Designing a minibinder against isopentenyl phosphate kinase from Archaeoglobi

Target sequence: MSELKSDVTILKIGGSVITDKSRGAFEKLKERELREVCRAISEKWRNLIVVHGAGSFGHPHVKKFGLSPLGASKVHLGCLRLSERFCSVLTEFEVPAYPIHPFLAYSVEIVDKAMKSGFLPVLHGDVVMAEKIEVLSGDDIVAHLAEAFKAEKIGFATDVEGVYDFNGNVIDRLDRSLLEEMIAKGGVAKGKEDVTGGMLRKLQKLYEMGHGCKAYVFKGNYENLKKFLQGEKVGTEVII

Starting binder: MEELTKEEEKLLKKIIKTAKKLAKKDPKKYNQLIAVAEIMKEKLGYSIKEIVKVLNYLLEEGGENAIENYLSWLEDDG

This is the structural model for those sequences.
């Protein structure tokens, strides 16, 4: 605990940023967007943990194969193919990516050791062996690691500009009081319920941490990622 | 509307029965189950057959947190 890397930033790259998640998409990479993400990371990746979603490399395999042991293996292989592409592009930008696949398990210790050894740890949504076979979202990995490392800041790069208020405008600054109000009112503005609702659940997990930090929700393009990584305010600033 | 087999109809009836029990016993988990079904249908375009198959896995084969974890995975980039 006292030996863990300090001043850690955690960056979540949504599966919707790097994969096509539209109806019928199956393992559809967004190659340009992936390269924009990796380029931004290459410009400032020290003391950083990257977690990315599974996107269309994950959920279609669950649909097709289920979560029996054989199905879980096939789902994991889908998630692994995305991880391979992400890490491969990072190395093209001279970033020493260290892939950590939750299917095999991960620990705070292994993530810490990777950073201290000069690597960028890259985790992702995957299938895991809990009490039973189940999926593990990248957002749960972010919450776990942010608490363990007492992360300095967290970035959620996604496919929307930020968290929307009840009028459909991007919120500039979201604190605990406003989050609780939005959740109490059913969690979403009319007409934007699915986008806002999922975001509120992810942010609520962060308020369960034993330390405060700043989180940012922003559209995952090169310019916003660069701003986030260099310490600038971007998108919706969330005061945890 | 997609035609369900007798086996699929039986599974759907079982899922509905289980969901009704959840609505009374664990409203949070029930709301999560409904959210999963809505995302699969409305955003991902899954057929009723596919939704029934996935929900059956979550309810019968998954662990205590299966529904919550799957919802998180479907929402905004699991």
């Amino acid at each position: 605990m006292s030996e863990l890397k300090s001043d850690v930033t955690i960056l979540k790259i949504g599966g919707s940023v790097i994969t096509d998640k539209s109806r019928g998409a199956f393992e559809k990479l967004k190659e340009r967007e992936l390269r924009e993400v990796c380029r931004a990371i290459s410009e400032k990746w020290r003391n950083l943990i990257v977690v990315h979603g599974a996107g269309s490399f994950g959920h279609p395999h669950v649909k097709k194969f289920g979560l029996s042991p054989l199905g879980a293996s096939k789902v994991h292989l889908g998630c692994l193919r995305l991880s391979e592409r992400f890490c491969s592009v990072l190395t093209e930008f001279e970033v020493p990516a260290y892939p950590i696949h939750p299917f095999l398990a991960y620990s705070v210790e292994i993530v810490d050791k990777a950073m201290k050894s000069g690597f960028l740890p890259v985790l992702h949504g995957d299938v895991v062996m809990a009490e039973k076979i189940e999926v593990l979202s990248g957002d749960d990995i972010v919450a776990h690691l942010a608490e363990a490392f007492k992360a300095e800041k967290i970035g959620f790069a996604t496919d929307v500009e930020g968290v929307y208020d009840f009028n459909g405008n991007v919120i500039d600054r979201l604190d605990r009081s406003l989050l609780e109000e939005m959740i109490a009112k059913g969690g979403v503005a009319k007409g934007k319920e699915d986008v806002t609702g999922g975001m509120l659940r992810k942010l609520q997990k962060l308020y369960e941490m034993g330390h405060g930090c700043k989180a940012y929700v922003f559209k995952g393009n090169y310019e916003n990622l660069k701003k986030f990584l260099q310490g600038e305010k971007v998108g919706t600033e969330v005061i945890i | 509307m997609e035609e369900l087999t007798k086996e699929e109809e039986k599974l759907l009836k079982k899922i509905i029965k289980t969901a009704k029990k959840l609505a009374k016993k664990d409203p949070k988990k029930y709301n999560q189950l409904i959210a999963v079904a809505e995302i699969m249908k409305e955003k991902l375009g899954y057929s009723i057959k596919e939704i029934v198959k996935v929900l059956n896995y979550l309810l019968e084969e998954g662990g205590e947190n299966a529904i919550e974890n799957y919802l998180s995975w479907l929402e905004d980039d699991g």

All structures and binding effects here come from computation, not measurement.

1. Binder Glu75 rests against target Gly198 and forms a salt bridge with Arg201, while binder Asp77 hydrogen-bonds to target Gly15 and Ser16 and pairs with Lys21. Does the p.Glu75Arg, p.Asp77Thr variant bind more tightly or more loosely than the incumbent, here the starting design?

Prediction: More loosely. Arg75 brings positive charge beside target Arg201, and Thr77 only grazes target Lys21. Repulsion and lost polar bonds may both contribute.

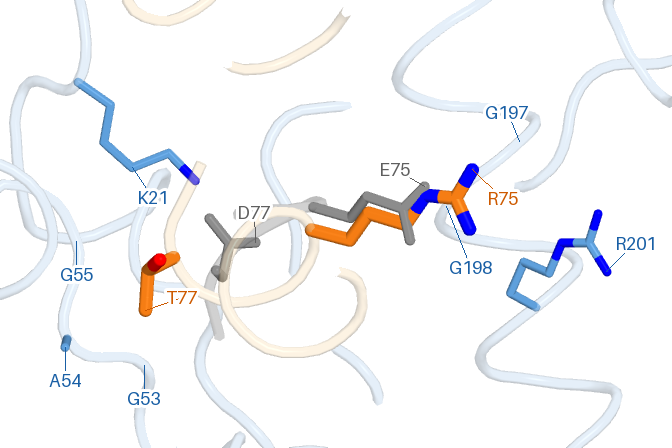
Mutations p.Asp77Thr and p.Glu75Arg, with old side chains gray, new ones orange, and target residues including Lys21 and Arg201 blue. Throughout, dashed lines are the polar contacts of just the one model drawn; the text counts only contacts that most of the models share.

2. Binder Lys53 skims target Lys63 and Lys64, whereas binder Trp73, in helix 4, nestles among target Ala54, Gly58, Val62 and Val135 through Ser137. Is the p.Lys53Glu, p.Trp73Phe variant a poorer binder than the incumbent?

Prediction: Yes, a poorer binder. Glu53 makes no lasting contact, and Phe73 gains target His59 but loses Val62 and Leu136. The smaller ring probably fills the pocket less well, though its effect is not isolated.

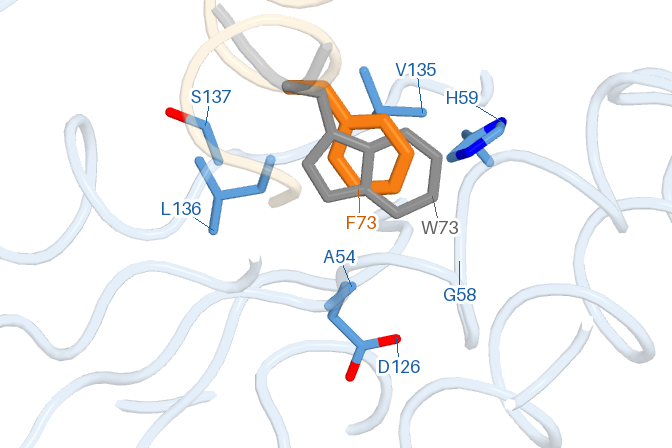
Mutation p.Trp73Phe with target Ala54, Gly58, His59 and Val135.

3. Binder Met40, in helix 2, and Glu68, in helix 4, have no consistent target partners. Might the p.Met40Leu, p.Glu68Asp variant bind more poorly?

Prediction: No; it should bind better, and becomes the incumbent. Leu40 remains unengaged, while Asp68 forms a salt bridge with target Lys205. That bridge may help, but the binder also shifts, gaining hydrogen bonds to target Glu131, Glu134 and Asp140 and losing others to Arg23 and His59, so neither mutation earns sole credit.

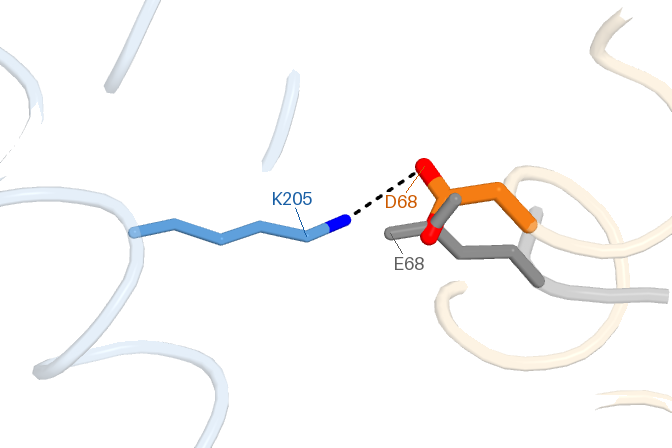
Mutation p.Glu68Asp with target Lys205.

4. The backbone of binder loop residue Glu64 hydrogen-bonds to target Glu131, and binder Tyr70, in helix 4, lies against target Val62 and Val135. Would p.Glu64Asp with p.Tyr70Asn be worth keeping?

Prediction: No, binding declines sharply. Asp64 puts negative charge near target Glu131, and Asn70 scarcely reaches target Val135. A small polar side chain likely covers the valines poorly, and repulsion may add to the cost.

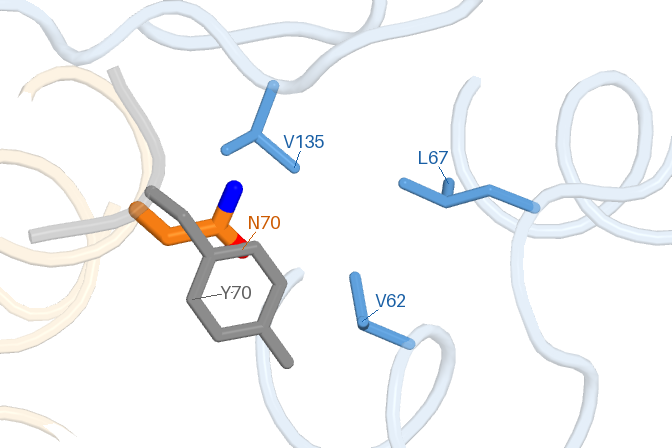
Mutation p.Tyr70Asn with target Val62, Leu67 and Val135.

5. Binder Tyr46, in the loop between helices 2 and 3, leans on target Lys63. Would p.Tyr46Phe help or hurt the interaction?

Prediction: Help, and this variant becomes the incumbent. Phe46 contacts target Val62 as well as Lys63, and binder helix 2 regains contact with target Arg23 and His59, although some contacts elsewhere lapse. Without its hydroxyl, the ring probably settles more easily against the nonpolar valine and the lysine's carbon chain.

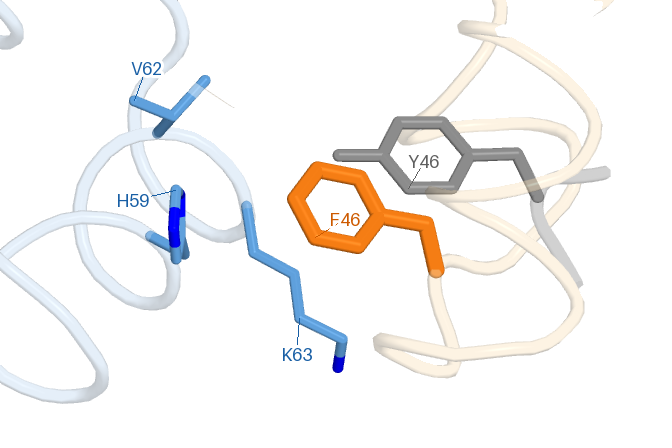
Mutation p.Tyr46Phe with target His59, Val62 and Lys63.

6. In binder helix 4, Leu74 brushes target Lys21 and His59, and neighboring Glu75 engages target Gly198 and Arg201. Does the p.Leu74Thr, p.Glu75Asp variant bind more tightly or more loosely than the incumbent?

Prediction: More loosely. Thr74 grazes only target His59, while Asp75 keeps both partners. These local changes explain little, though salt bridges elsewhere disappear, from binder Lys43 to target Asp194 and from binder Asp68 to target Arg201.

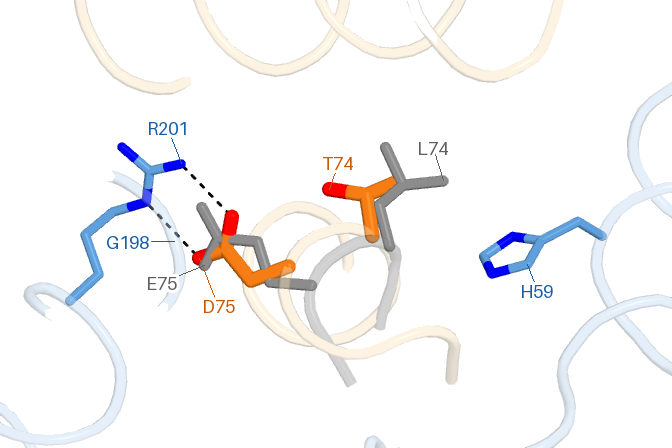
Mutations p.Glu75Asp and p.Leu74Thr with target His59, Gly198 and Arg201.

7. Binder Leu44, in helix 2, contacts target His59, and binder Ser72, in helix 4, hydrogen-bonds to target Arg201 and Lys205. Is the p.Leu44Phe, p.Ser72Asp variant a poorer binder?

Prediction: Yes, a poorer binder. Asp72 forms salt bridges with both basic residues but sits near target Asp140. Phe44 adds target Lys21, while helix 2 loses its backbone bonds to target Arg23. Repulsion or a disturbed helix could outweigh the new bridges.

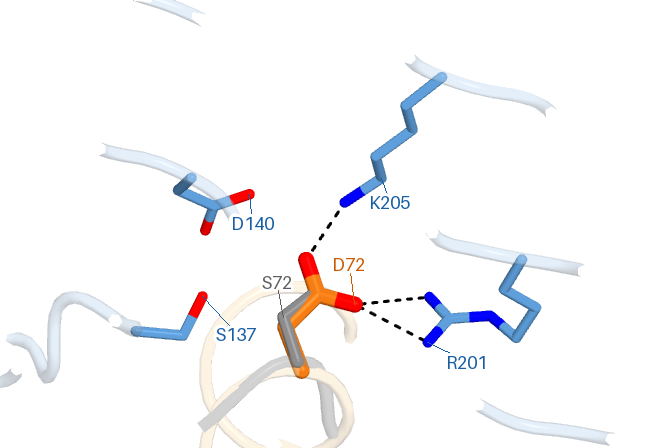
Mutation p.Ser72Asp with target Ser137, Asp140, Arg201 and Lys205.

8. Binder Glu75 still meets target Gly198 and Arg201, and the binder's terminal Gly78 hydrogen-bonds through its backbone to target Thr158. Might the p.Glu75Asp, p.Gly78Gln variant bind more poorly?

Prediction: No; it should bind better, and becomes the incumbent. Asp75 keeps its partners and adds a backbone bond to target Lys202. Gln78 lies against target Val195 and Met199, and binder Asp76 gains target Lys12, Gly15 and Gly53. The whole tail seems better seated, though the mutations' shares are unknown.

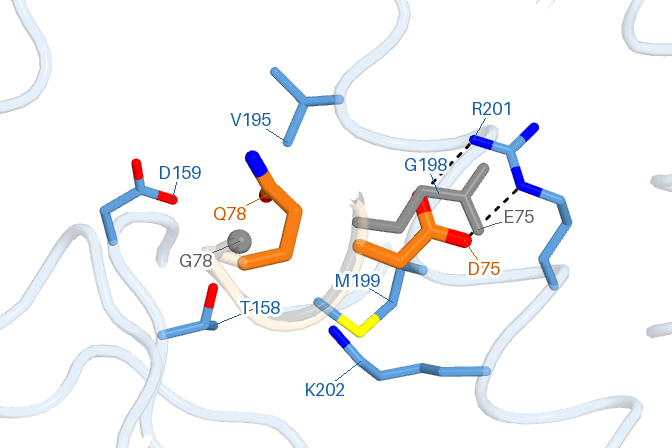
Mutations p.Gly78Gln and p.Glu75Asp with target Val195, Met199, Arg201 and Lys202.

9. The backbone of binder Lys41, in helix 2, bonds to target Arg23, and binder Glu61, in helix 3, skims target Lys132. Would p.Lys41Pro with p.Glu61Phe be worth keeping?

Prediction: No, binding declines. Both positions keep their contacts, which leaves the result unexplained locally. Proline may strain the helix, and binder backbone bonds to target Lys12, Lys63 and Lys202 are lost elsewhere.

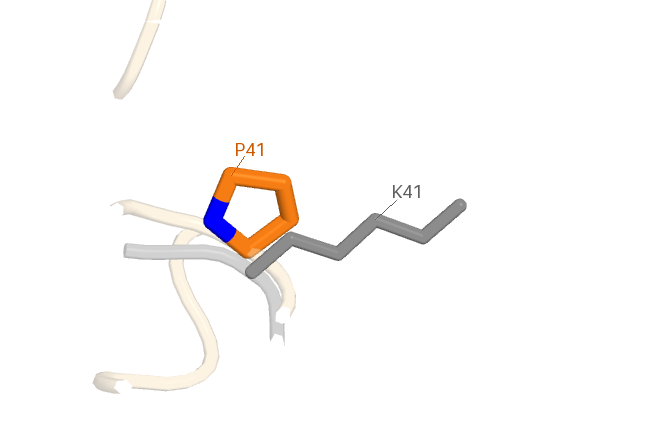
Mutation p.Lys41Pro, with no target residue close enough to be drawn.

10. Binder Gln78 rests on target Val195 and Met199. Would p.Gln78Met help or hurt the interaction?

Prediction: Neither, really, so the incumbent stays. Met78 contacts target Gly198 and Met199, and its backbone bonds to target Lys202. One long, flexible side chain apparently substitutes for another in this setting.

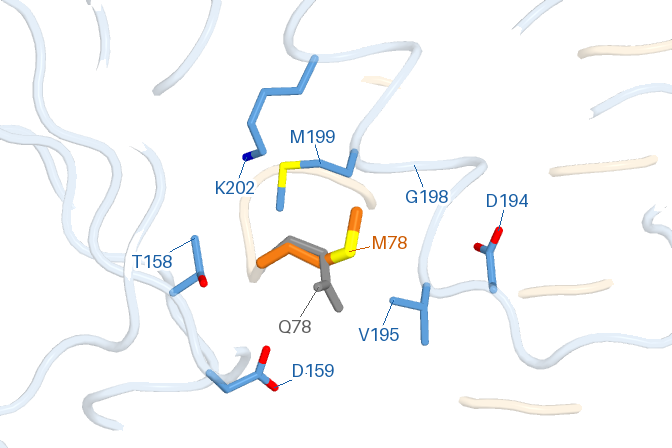
Mutation p.Gln78Met with target Val195, Gly198, Met199 and Lys202.

11. Binder Ser72 hydrogen-bonds to target Lys205. Binder Asp77 pairs with target Lys21 and hydrogen-bonds to Ser16, Gly55 and His59. Does the p.Ser72Tyr, p.Asp77Ser variant bind more tightly or more loosely than the incumbent?

Prediction: Far more loosely. Ser77 only brushes target Gly15 and Ser16. Tyr72 lies along target Arg201 and Lys205, bonding to the arginine's backbone, while binder Asp68 loses its bridge to that lysine. Both the missing carboxylate and the added bulk are plausible causes.

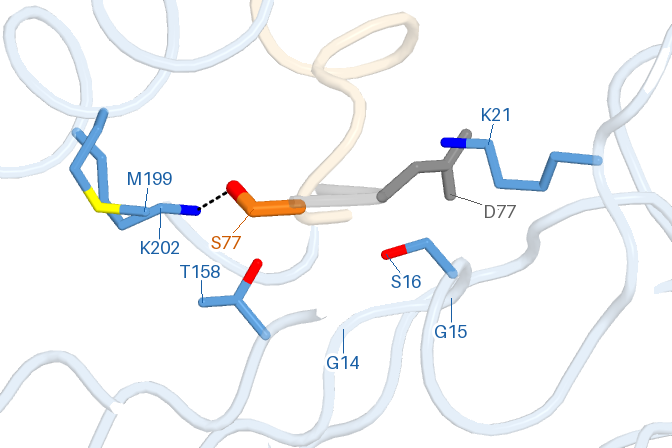
Mutation p.Asp77Ser with target Gly15, Ser16 and Lys21.

12. The incumbent's Asp77 holds that same polar network around target Lys21. Is the variant with p.Asp77Ala alone a poorer binder?

Prediction: Yes, a poorer binder. Ala77 touches target Lys21 and His59 and makes a backbone bond to the lysine, but a methyl group offers neither charge nor hydrogen bonds. This single mutation suggests that the carboxylate matters, consistent with the threonine and serine variants.

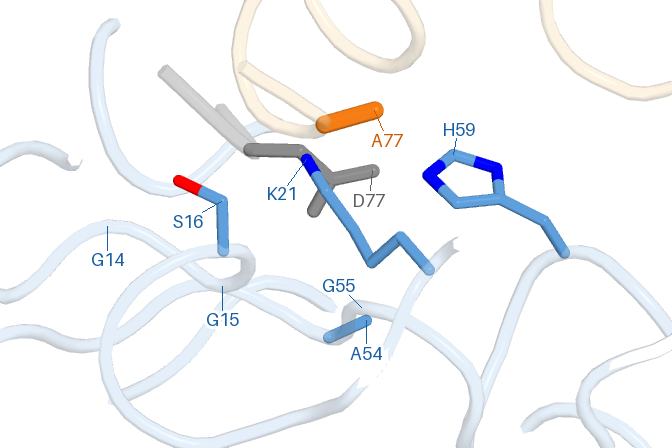
Mutation p.Asp77Ala with target Ser16, Lys21, Gly55 and His59.

13. Binder Val54, in helix 3, makes only glancing contact with target Val62. Might the p.Val54Ala variant bind more poorly?

Prediction: Yes, much poorer binding is expected. Ala54 has no stable target contact, and binder Leu44, Phe46 and Trp73 lose target His59, Val62 and Val75, respectively. Valine may brace the residues that form the interface, giving it more importance than its own contact suggests.

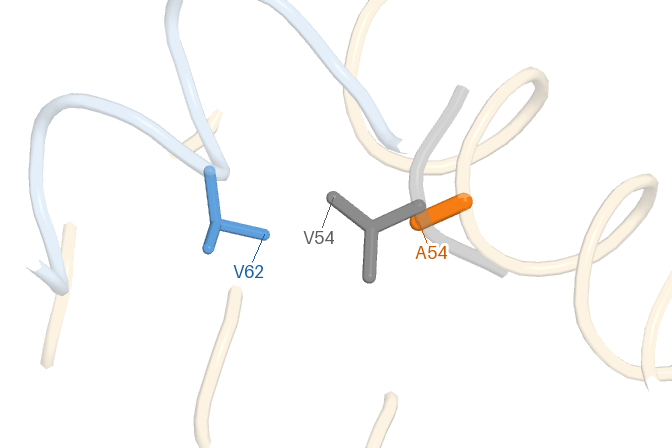
Mutation p.Val54Ala with target Val62.

14. Binder loop residue Gly45 bonds through its backbone to target Lys63, and binder Lys53, in helix 3, skirts target Lys64 through Gly66. Would p.Gly45Trp with p.Lys53His be worth keeping?

Prediction: Not especially; binding barely changes, and the incumbent stays. Trp45 keeps the backbone bond and leans on target Arg23, while His53 falls out of contact. These positions may be tolerant, or the effects may cancel.

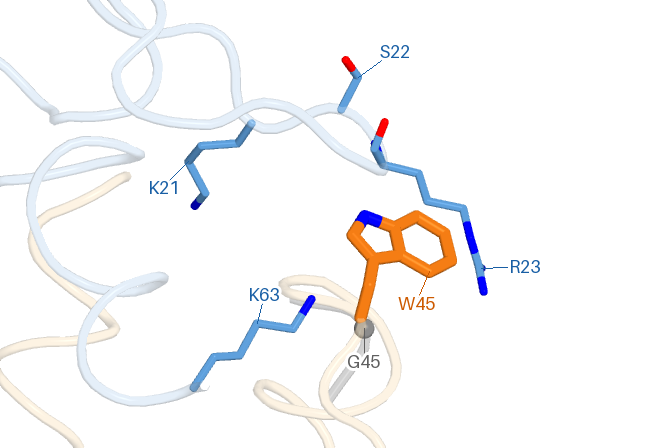
Mutation p.Gly45Trp with target Lys21, Ser22, Arg23 and Lys63.

15. Binder Phe46 contacts target Val62 and Lys63, and binder Gln78 contacts target Val195 and Met199. Would p.Phe46Tyr with p.Gln78Met help or hurt?

Prediction: Hurt. Tyr46 loses target Val62, and Met78 merely grazes target Lys21, Asp159 and Val195. Since methionine alone is neutral in variant 10 and phenylalanine outperforms tyrosine in variant 5, the restored hydroxyl is the likelier cause.

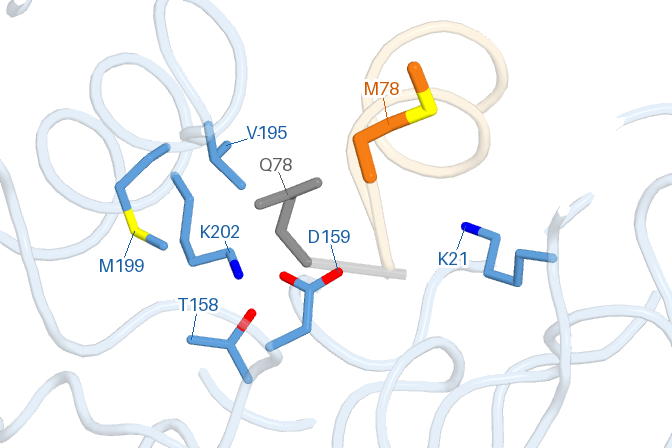
Mutation p.Gln78Met with target Lys21, Asp159 and Val195.

The best design overall is variant 8, predicted to bind far better than the start, with a confidently modelled interface. It carries p.Met40Leu, p.Tyr46Phe, p.Glu68Asp, p.Glu75Asp and p.Gly78Gln.

Final binder: MEELTKEEEKLLKKIIKTAKKLAKKDPKKYNQLIAVAEILKEKLGFSIKEIVKVLNYLLEEGGENAIDNYLSWLDDDQ

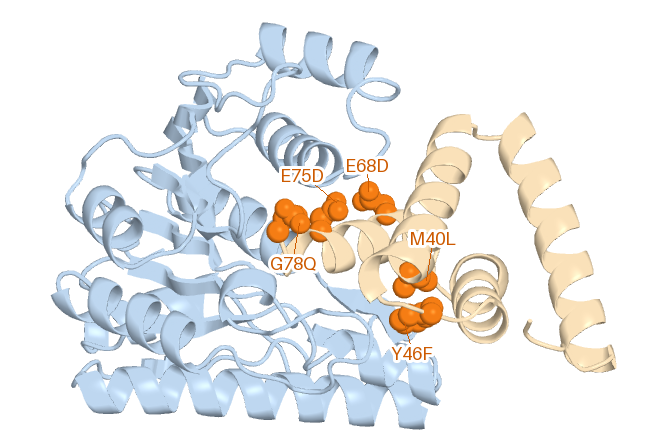
The final complex, with the target pale blue, the binder pale orange, and side chains that differ from the start as orange spheres.

The predictions favor an interface carried mainly by binder helix 4. Large aromatics, Tyr70 and Trp73, cover the patch around target Val135. Aspartates at binder positions 68, 75, 76 and 77 pair with target Lys205, Arg201, Lys12 and Lys21, respectively. Small, neutral serine suits position 72, and either glutamine or methionine serves at 78. Outside that helix, the binder benefits from a nonpolar ring at 46 and valine's bulk at 54.

Single mutations argue most clearly against tyrosine at 46 and alanine at 54 or 77. Paired mutations suggest, less certainly, avoiding smaller residues at 70 and 73, acid or bulk at 72, threonine at 74, positive charge at 75 and proline at 41.